# Fitting an antibody to acyl carrier protein

How can a binder cover a strip of hydrocarbon side chains without leaving the charges beside it unpartnered? That is the problem posed by this site on acyl carrier protein from Enterobacteriaceae, a mostly helical surface where valines and leucines lie among acids and lysines. The binder is an antibody Fv. All structures and binding effects described here come from computation, not measurement.

Target sequence: MSVDDVKKSVFEILSEAKDIEISAINDDLLIEQLELDSLDLVEVVVMAKKKFGVTIVAEDFKDCVTVGHLCDIISKKKV

Starting antibody: VH: EVQLVESGGGLMRPGGSLKLSCAASGFTISEYLMSWVRQTPEKRLEWVAYIFRRGDLTYYADTEKGRFTISRDNAKNTLYLQLSSLKIEDTAMYYCVRDGFFDDDEYYWGQGTSVTVSS VL: DIKMTQSPSSMYASLGERVTFTCKASQDIKNYVSWFQQRPGKSPKTLIYRTSNLADGVPSRFSGSGSGQDYSLTISSLEYEDMGVYFCLQGYQIPATFGGGTKLELK

The predicted pose of the binder on its target:
């Protein structure tokens, strides 16, 4: 699984959830600035499991600061 | 007040198809995680399918093996479960659920609709 | 998938008794546990969410506790209307999974 494939999927979810253009999303964007709720986060969890076979849990988001960090967590998770 | 009313259950033969409906009131279903849960004749509860606020995102139990489709009609505030290629082991009470996964909120259950598959 | 184990499968208790149900998860589920009551012939009803939060309209004789892999639901003083089956559910990891249930019968 490539980091670019993960980024594409994450950016699409965030774009739709917060009604922002994909071009406005980048690795440095702070997670807290997006004001994601628990249901937004569960969509990321399900996407990660369906597309990449990885299991993400609530504790994984506790340490996320940026969108780039979130994508790295998913890319590094073992199946 | 949150209410969920299922319908569409019935007696079917193996290989048949059936579409279950769940009319929701007191909330907008497109703003929540919705799911179907079934209860077997042995009274075990089994999760079946999720549909997320992003309605093109769904997740299914491995046991259905691509035979079921969850969907919704936002204009009617109604959730659906299409059952296809029915098996005897699909016999259950099917519940529509406003799902509380990850939330600091409770689960809300419908009244259920019964599906019986027998030859 | 996370396995939720409830035992025993049934128990008997007298009116006014303190009754405790237990549920064990196959891994730490960080308090993402809900408890449901199913009265005979009825659909499940939520009693507790997130381990210890009482759902709307649930009597205060119900309480929940636990951490890690081990969780409990307690009825402080059993009433006749409390007969039924009690289920736990983990909401930590998709897919959510249920315990097998414990049936409560009156002595």

Heavy-chain residues carry H:, light-chain residues carry L:, and target residues have no prefix. Numbering runs sequentially along each chain rather than following an antibody scheme. Each step is made on, and compared with, the best design so far.

## CDR-H2 and CDR-H3 along the central helix

What happens when H:Leu57, which rests against Glu43 and Val46 from CDR-H2, is changed to Ile? Predicted affinity decreases sharply, and the starting design stays. No reliable binding pose emerges. Isoleucine branches closer to the backbone than leucine, so shape may matter here as well as hydrophobicity.

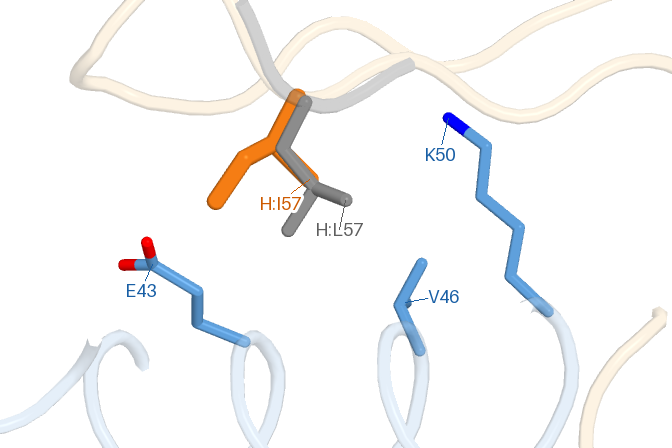
H:Leu57 to Ile near Glu43, Val46 and Lys50, with the old side chain gray, the new one orange and target residues blue. Only one of the repeated predictions is pictured each time, with dashes for its possible hydrogen bonds; the text counts only contacts that most of the models share.

Can H:Gly100 to Ala matter, when this CDR-H3 glycine has no lasting contact with the target? The mutation is favored by the calculation and is carried forward. Alanine makes no steady contact either, but H:Leu33 now meets Leu39, while L:Ile94 loses its backbone hydrogen bond to Lys49. The added methyl group may restrict the loop's flexibility, an indirect benefit.

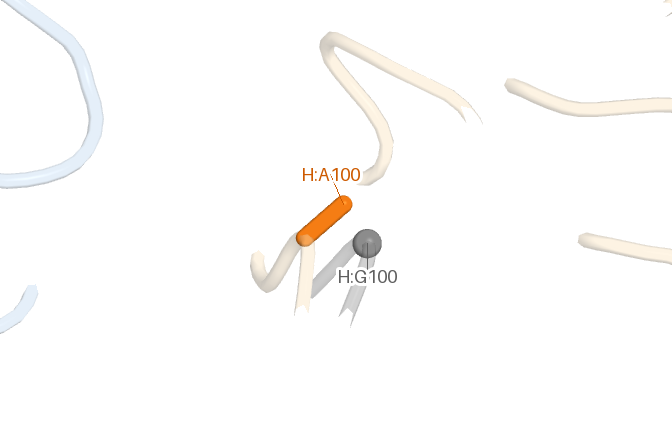
H:Gly100 to Ala, with no target residue close enough to be drawn.

How does H:Phe102 to Leu fare, given that this CDR-H3 ring lies against Ser38, Leu41, Val42, Ala58 and Phe61? It underperforms in silico and is dropped. Leucine retains only Val42, and L:Tyr32 loses Ala58. With these neighbors, the smaller side chain seems to leave the hydrophobic patch poorly covered.

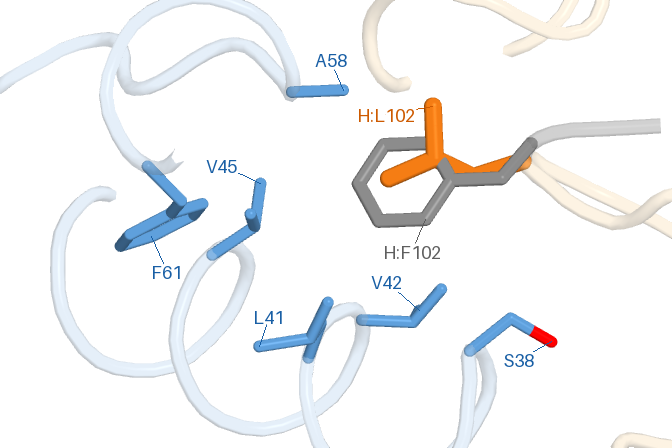
H:Phe102 to Leu among Ser38, Leu41, Val42, Val45, Ala58 and Phe61.

## The acidic patch, the helix and the light-chain edge

What follows from pairing H:Arg53 to Lys with L:Tyr32 to Trp? The CDR-H2 arginine forms salt bridges with Asp37 and Asp40 and touches Leu39, while the CDR-L1 tyrosine contacts Ala58. The pair is expected to reduce affinity greatly and is discarded. The complex cannot be modelled with confidence. Lysine keeps the charge but lacks arginine's broad hydrogen-bonding group, and tryptophan adds bulk; either could be responsible.

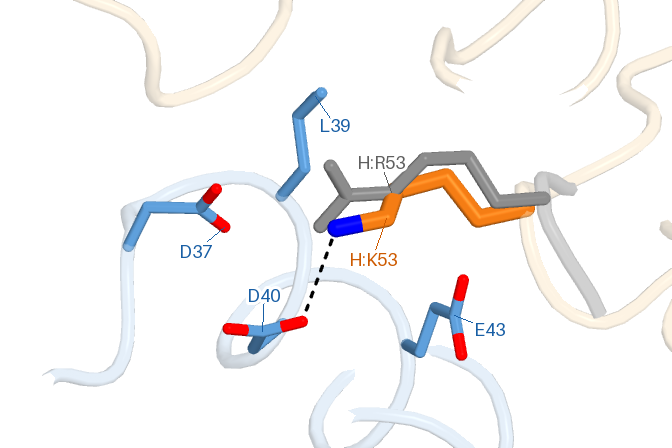
H:Arg53 to Lys beside Asp37, Leu39, Asp40 and Glu43.

What does H:Phe101 to Tyr do to a CDR-H3 ring that sits on Val42? Predicted affinity is essentially unchanged, so phenylalanine stays. Tyrosine makes the same contact, suggesting that the ring does the work and the hydroxyl is simply tolerated.

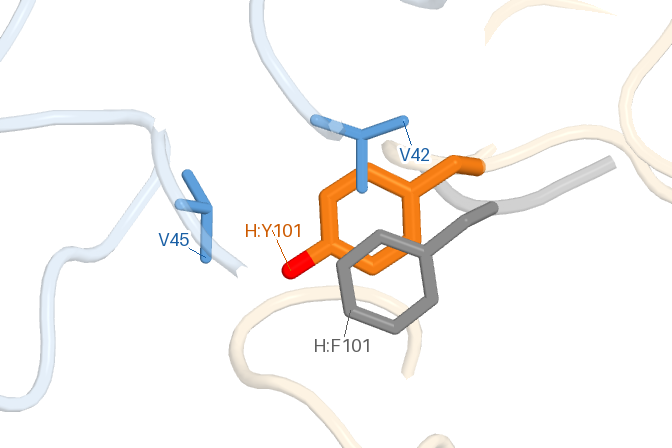
H:Phe101 to Tyr next to Val42 and Val45.

With H:Ala100 now present, how does H:Leu57 to Ile perform at its place against Glu43 and Val46? It is strongly disfavored by the calculation, and leucine is retained. Once more there is no dependable pose, which supports the idea that early branching suits this position poorly.

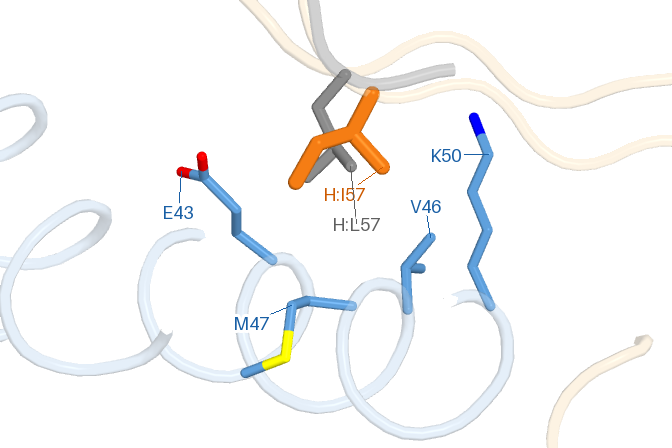
H:Leu57 to Ile near Glu43, Val46, Met47 and Lys50.

What about L:Tyr92 to Leu, replacing a CDR-L3 ring that touches Val57 and Glu59? The variant performs about equally in silico and is not adopted. Leucine keeps Val57 but not Glu59. Elsewhere, L:Ile94 regains its bond to Lys49 and H:Leu33 loses Leu39. A sizeable nonpolar side chain appears sufficient here.

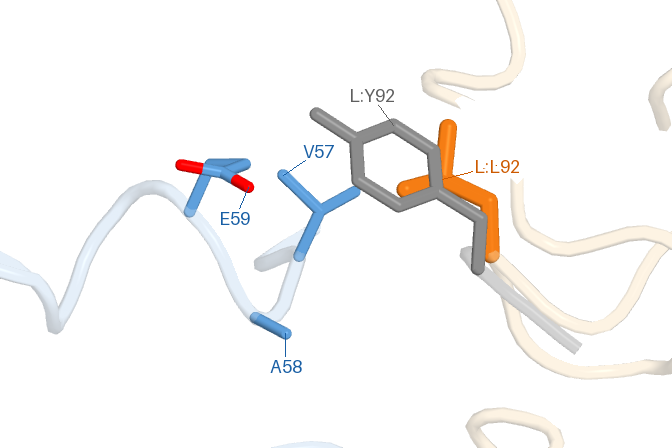
L:Tyr92 to Leu beside Val57, Ala58 and Glu59.

What is the joint effect of H:Arg53 to Tyr, H:Phe101 to Val and L:Tyr32 to Ile? These residues engage the Asp37, Leu39 and Asp40 patch, Val42, and Ala58, respectively. Predicted affinity decreases steeply, and none is kept. No trustworthy pose is found. Removing a positive charge beside the aspartates is a plausible cause, but the loss of the rings may also contribute.

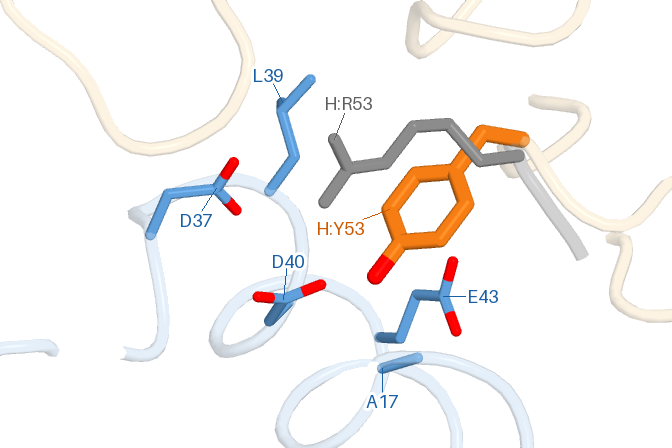
H:Arg53 to Tyr near Asp37, Leu39, Asp40 and Glu43, with the variant laid onto the earlier design's pose.

How does the design respond to H:Thr58 to Ile with L:Tyr92 to Gly? The CDR-H2 threonine makes a backbone hydrogen bond to Lys50, and the tyrosine covers Val57 and Glu59. The variant underperforms badly in silico and is set aside. Its placement on the target is uncertain. Glycine offers no side chain to cover Val57, and isoleucine might disturb CDR-H2, but their effects cannot be separated.

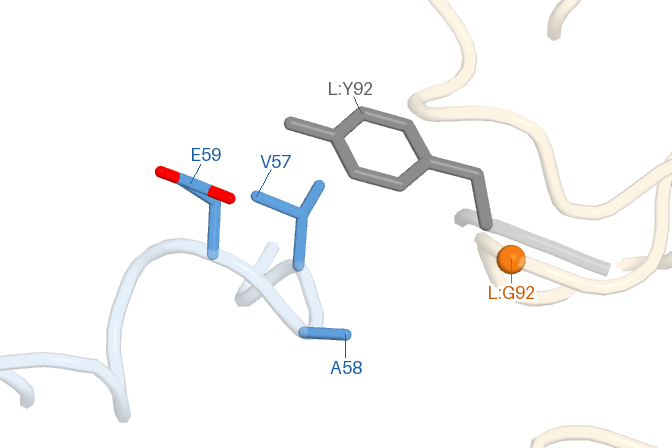
L:Tyr92 to Gly beside Val57, Ala58 and Glu59.

## CDR-H2 from Glu16 to Lys50

What comes of H:Phe52 to Leu together with H:Gly55 to Pro? In CDR-H2, the phenylalanine presses on Val42, Glu43 and Val46, while the glycine has no steady target contact. Predicted affinity increases greatly, and both mutations are carried forward.

Leucine keeps the ring's partners, and proline gains none. Nearby, H:Arg54 settles against Glu43, H:Asp56 makes a backbone hydrogen bond to Lys50, and H:Leu57 reaches Met47, although H:Tyr59 loses Val46. A smaller side chain and a stiffer turn may together seat the loop better.

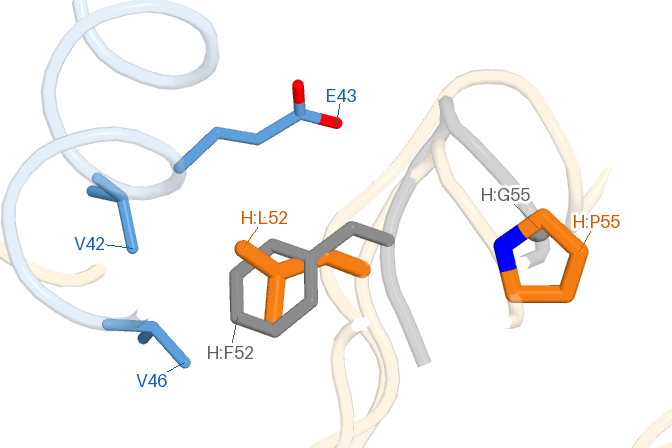
H:Phe52 to Leu and H:Gly55 to Pro, with Val42, Glu43 and Val46.

Where do H:Leu52 to Met, H:Tyr59 to Glu and H:Phe102 to Trp lead? The leucine touches Val42, Glu43 and Val46, the tyrosine lies along Lys49, and the phenylalanine now contacts Val42 and Ala58. The combination is disfavored by the calculation and is dropped.

Methionine preserves leucine's contacts, and tryptophan extends to Leu41, Val45, Val57 and Phe61. Glutamate, however, only grazes Val46, Lys49 and Lys50, and the H:Asp56 bond to Lys50 disappears. Losses at this end may outweigh tryptophan's wider reach.

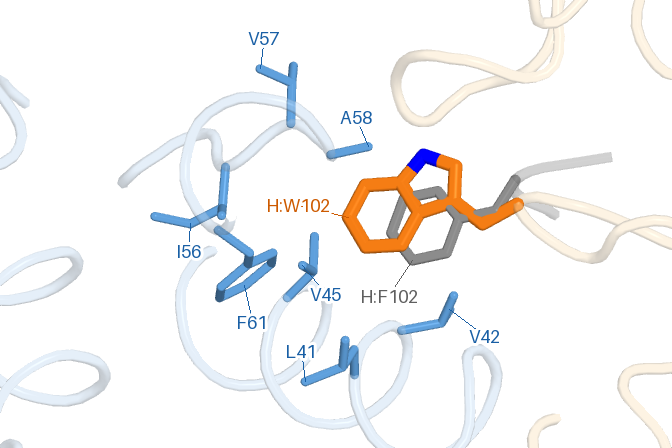
H:Phe102 to Trp among Leu41, Val42, Val45, Val57, Ala58 and Phe61.

What if H:Leu57 to Arg accompanies H:Tyr59 to Gly? The leucine currently lies on Glu43 and Met47, and the tyrosine on Lys49. This is expected to reduce affinity substantially, and neither mutation is retained. Arginine forms salt bridges with Glu16 and Glu43, but glycine makes no lasting contact and H:Arg54 loses its hold on Glu43. The new charge may compete with H:Arg54 while hydrophobic cover is given up.

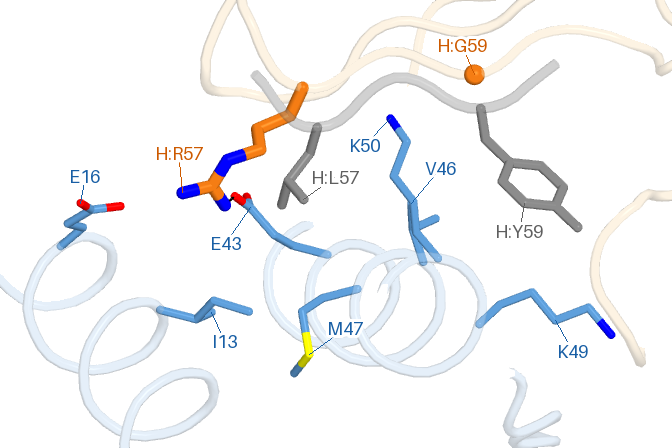
H:Leu57 to Arg and H:Tyr59 to Gly, with Glu16, Glu43, Met47, Lys49 and Lys50.

Taken alone, what does H:Tyr59 to Asn do at the contact with Lys49? Predicted affinity decreases, so tyrosine stays. Asparagine merely brushes Val46, and H:Thr58 loses its backbone bond to Lys50. The ring probably supplies a broad surface for the hydrocarbon stem of Lys49, which would also fit the glutamate and glycine results.

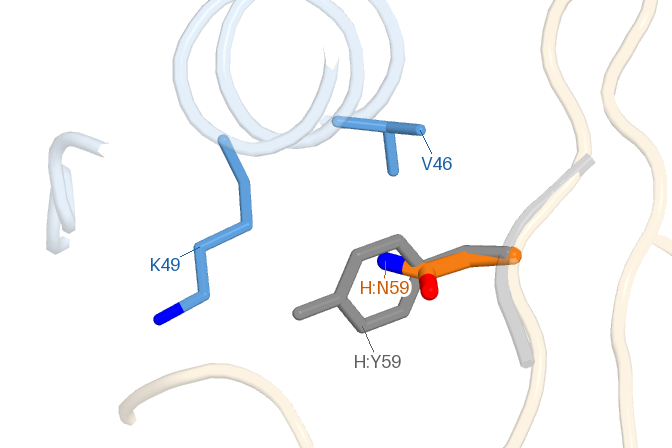
H:Tyr59 to Asn near Val46 and Lys49.

How do H:Leu33 to Phe, H:Arg53 to Tyr and H:Arg54 to Tyr work together? The CDR-H1 leucine skims Leu39 and Val42. H:Arg53 pairs with Asp37 and Asp40, H:Arg54 pairs with Glu16, and both make backbone hydrogen bonds to Glu43. The set is heavily disfavored by the calculation and is discarded. No credible pose results. Neutral rings cannot replace salt bridges, a likely explanation, though added bulk at H:33 could also interfere.

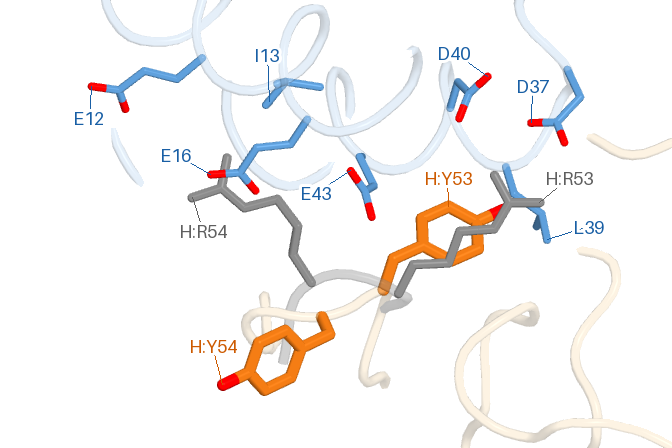
H:Arg53 to Tyr and H:Arg54 to Tyr near Glu16, Asp37, Asp40 and Glu43, with the variant laid onto the earlier design's pose.

## Around Val42 and Val46

What results from H:Leu52 to Phe with H:Phe101 to Tyr? Both existing residues touch Val42, and the leucine also meets Glu43 and Val46. The pair underperforms in silico and is not kept. Both replacements retain those partners, but H:Asp56 loses Lys50, H:Leu57 shifts from Met47 to Val46, and H:Phe102 loses Val42. Since H:Tyr101 was neutral earlier, bulk at H:52 is the likelier cause.

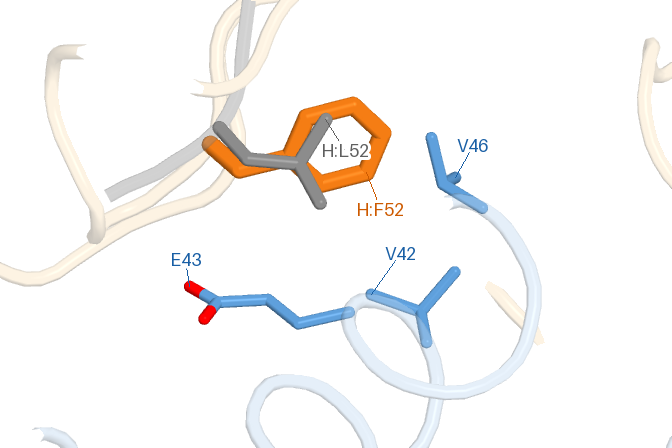
H:Leu52 to Phe against Val42, Glu43 and Val46.

What happens with H:Leu52 to Ala, H:Phe101 to Tyr and H:Phe102 to Leu? All three existing residues contact Val42, with H:Leu52 also on Glu43 and Val46, and H:Phe102 on Ala58. This variant outperforms the best design so far in silico, and all three mutations are carried forward.

Alanine touches only Val46, tyrosine spans Val42 and Val45, and leucine meets Leu41, Val42 and Ala58. H:Tyr32 and H:Leu33 move onto Leu39 and Val42, while H:Arg53 gives up Asp37 and bonds to the backbone of Leu39. H:Leu102 was disfavored on its own earlier, so its value seems to depend on its neighbors. Room freed at H:52 may let the loops repack.

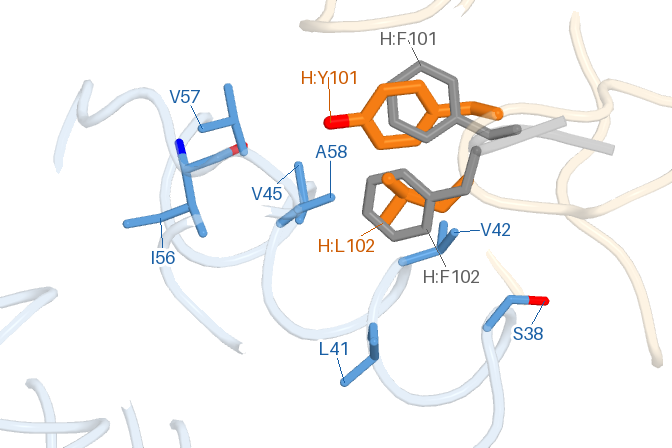
H:Phe102 to Leu and H:Phe101 to Tyr, with Leu41, Val42, Val45 and Ala58.

How does H:Leu33 to Gln combine with L:Tyr92 to Phe, when the former residue rests on Val42 and the latter on Val57? Predicted affinity decreases markedly, and the pair is dropped. Phenylalanine keeps Val57, but glutamine contacts Leu39 instead of Val42. H:Tyr32 loses Leu39, and H:Arg53 trades its bond to that backbone for Asp37. Since L:92 earlier tolerated losing its hydroxyl, a polar amide among hydrophobic residues is the stronger suspect.

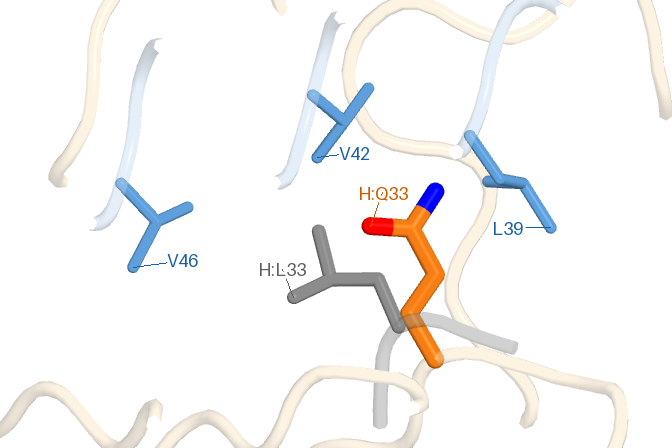
H:Leu33 to Gln near Leu39, Val42 and Val46.

What is the effect of H:Ala52 to Tyr, H:Arg54 to His and H:Thr58 to Trp? The alanine touches Val46, the arginine lies on Ile13 and forms a salt bridge with Glu16, and the threonine hydrogen-bonds to Lys50. The combination is expected to reduce affinity considerably and is set aside.

Tyrosine adds Val42 and Glu43, but histidine loses the salt bridge and tryptophan hardly reaches Val46 or Lys50. H:Tyr32 and H:Leu33 also lose their contacts. Crowding and lost polar interactions may both contribute.

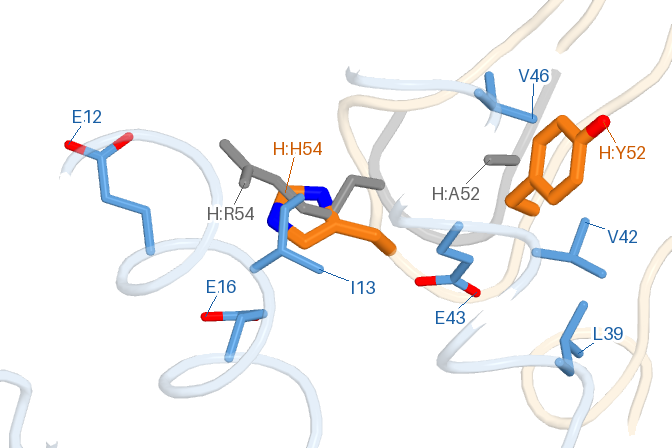
H:Arg54 to His and H:Ala52 to Tyr, with Ile13, Glu16, Val42, Glu43 and Val46.

## What this target wants

The best design overall carries H:Phe52 to Ala, H:Gly55 to Pro, H:Gly100 to Ala, H:Phe101 to Tyr and H:Phe102 to Leu. Its predicted affinity is far higher than the starting antibody's, and its interface is modelled with confidence.

Final antibody: VH: EVQLVESGGGLMRPGGSLKLSCAASGFTISEYLMSWVRQTPEKRLEWVAYIARRPDLTYYADTEKGRFTISRDNAKNTLYLQLSSLKIEDTAMYYCVRDAYLDDDEYYWGQGTSVTVSS VL: DIKMTQSPSSMYASLGERVTFTCKASQDIKNYVSWFQQRPGKSPKTLIYRTSNLADGVPSRFSGSGSGQDYSLTISSLEYEDMGVYFCLQGYQIPATFGGGTKLELK

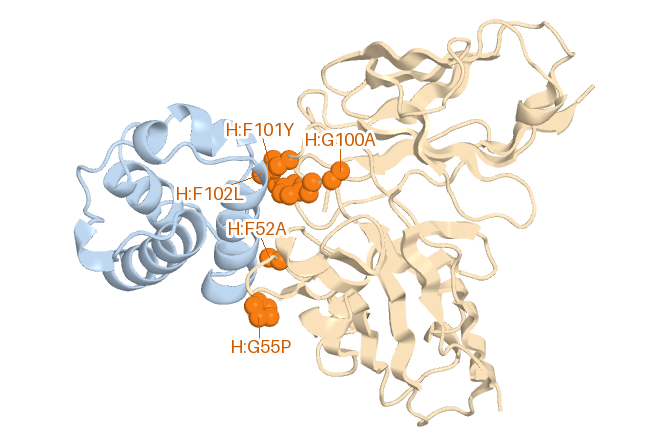
The whole final complex, with the target pale blue, the binder pale orange and side chains that differ from the start as orange spheres.

The predictions favor hydrophobic cover for the helix from Leu39 to Met47, supplied by H:Tyr32, H:Leu33, H:Leu57, an aromatic ring at H:101 and, alongside H:Ala52 and H:Tyr101, leucine at H:102. They favor a compact residue at H:52, and less flexible residues at H:55 and H:100, although H:Pro55 was never tested alone.

At the edges, they favor keeping H:Arg53 by Asp40 and Glu43, and H:Arg54 by Glu16, though these arginines were only ever replaced alongside other mutations. H:Tyr59 suits Lys49, H:Asp56 and H:Thr58 provide hydrogen bonds to Lys50, and either tyrosine or leucine at L:92 covers Val57.

The calculations argue against isoleucine at H:57 and small or polar replacements for H:Tyr59. Less directly, they argue against rings at H:52, glutamine at H:33 and removing the arginines. Added contacts or salt bridges are not enough in these models when they come at the expense of the surrounding fit.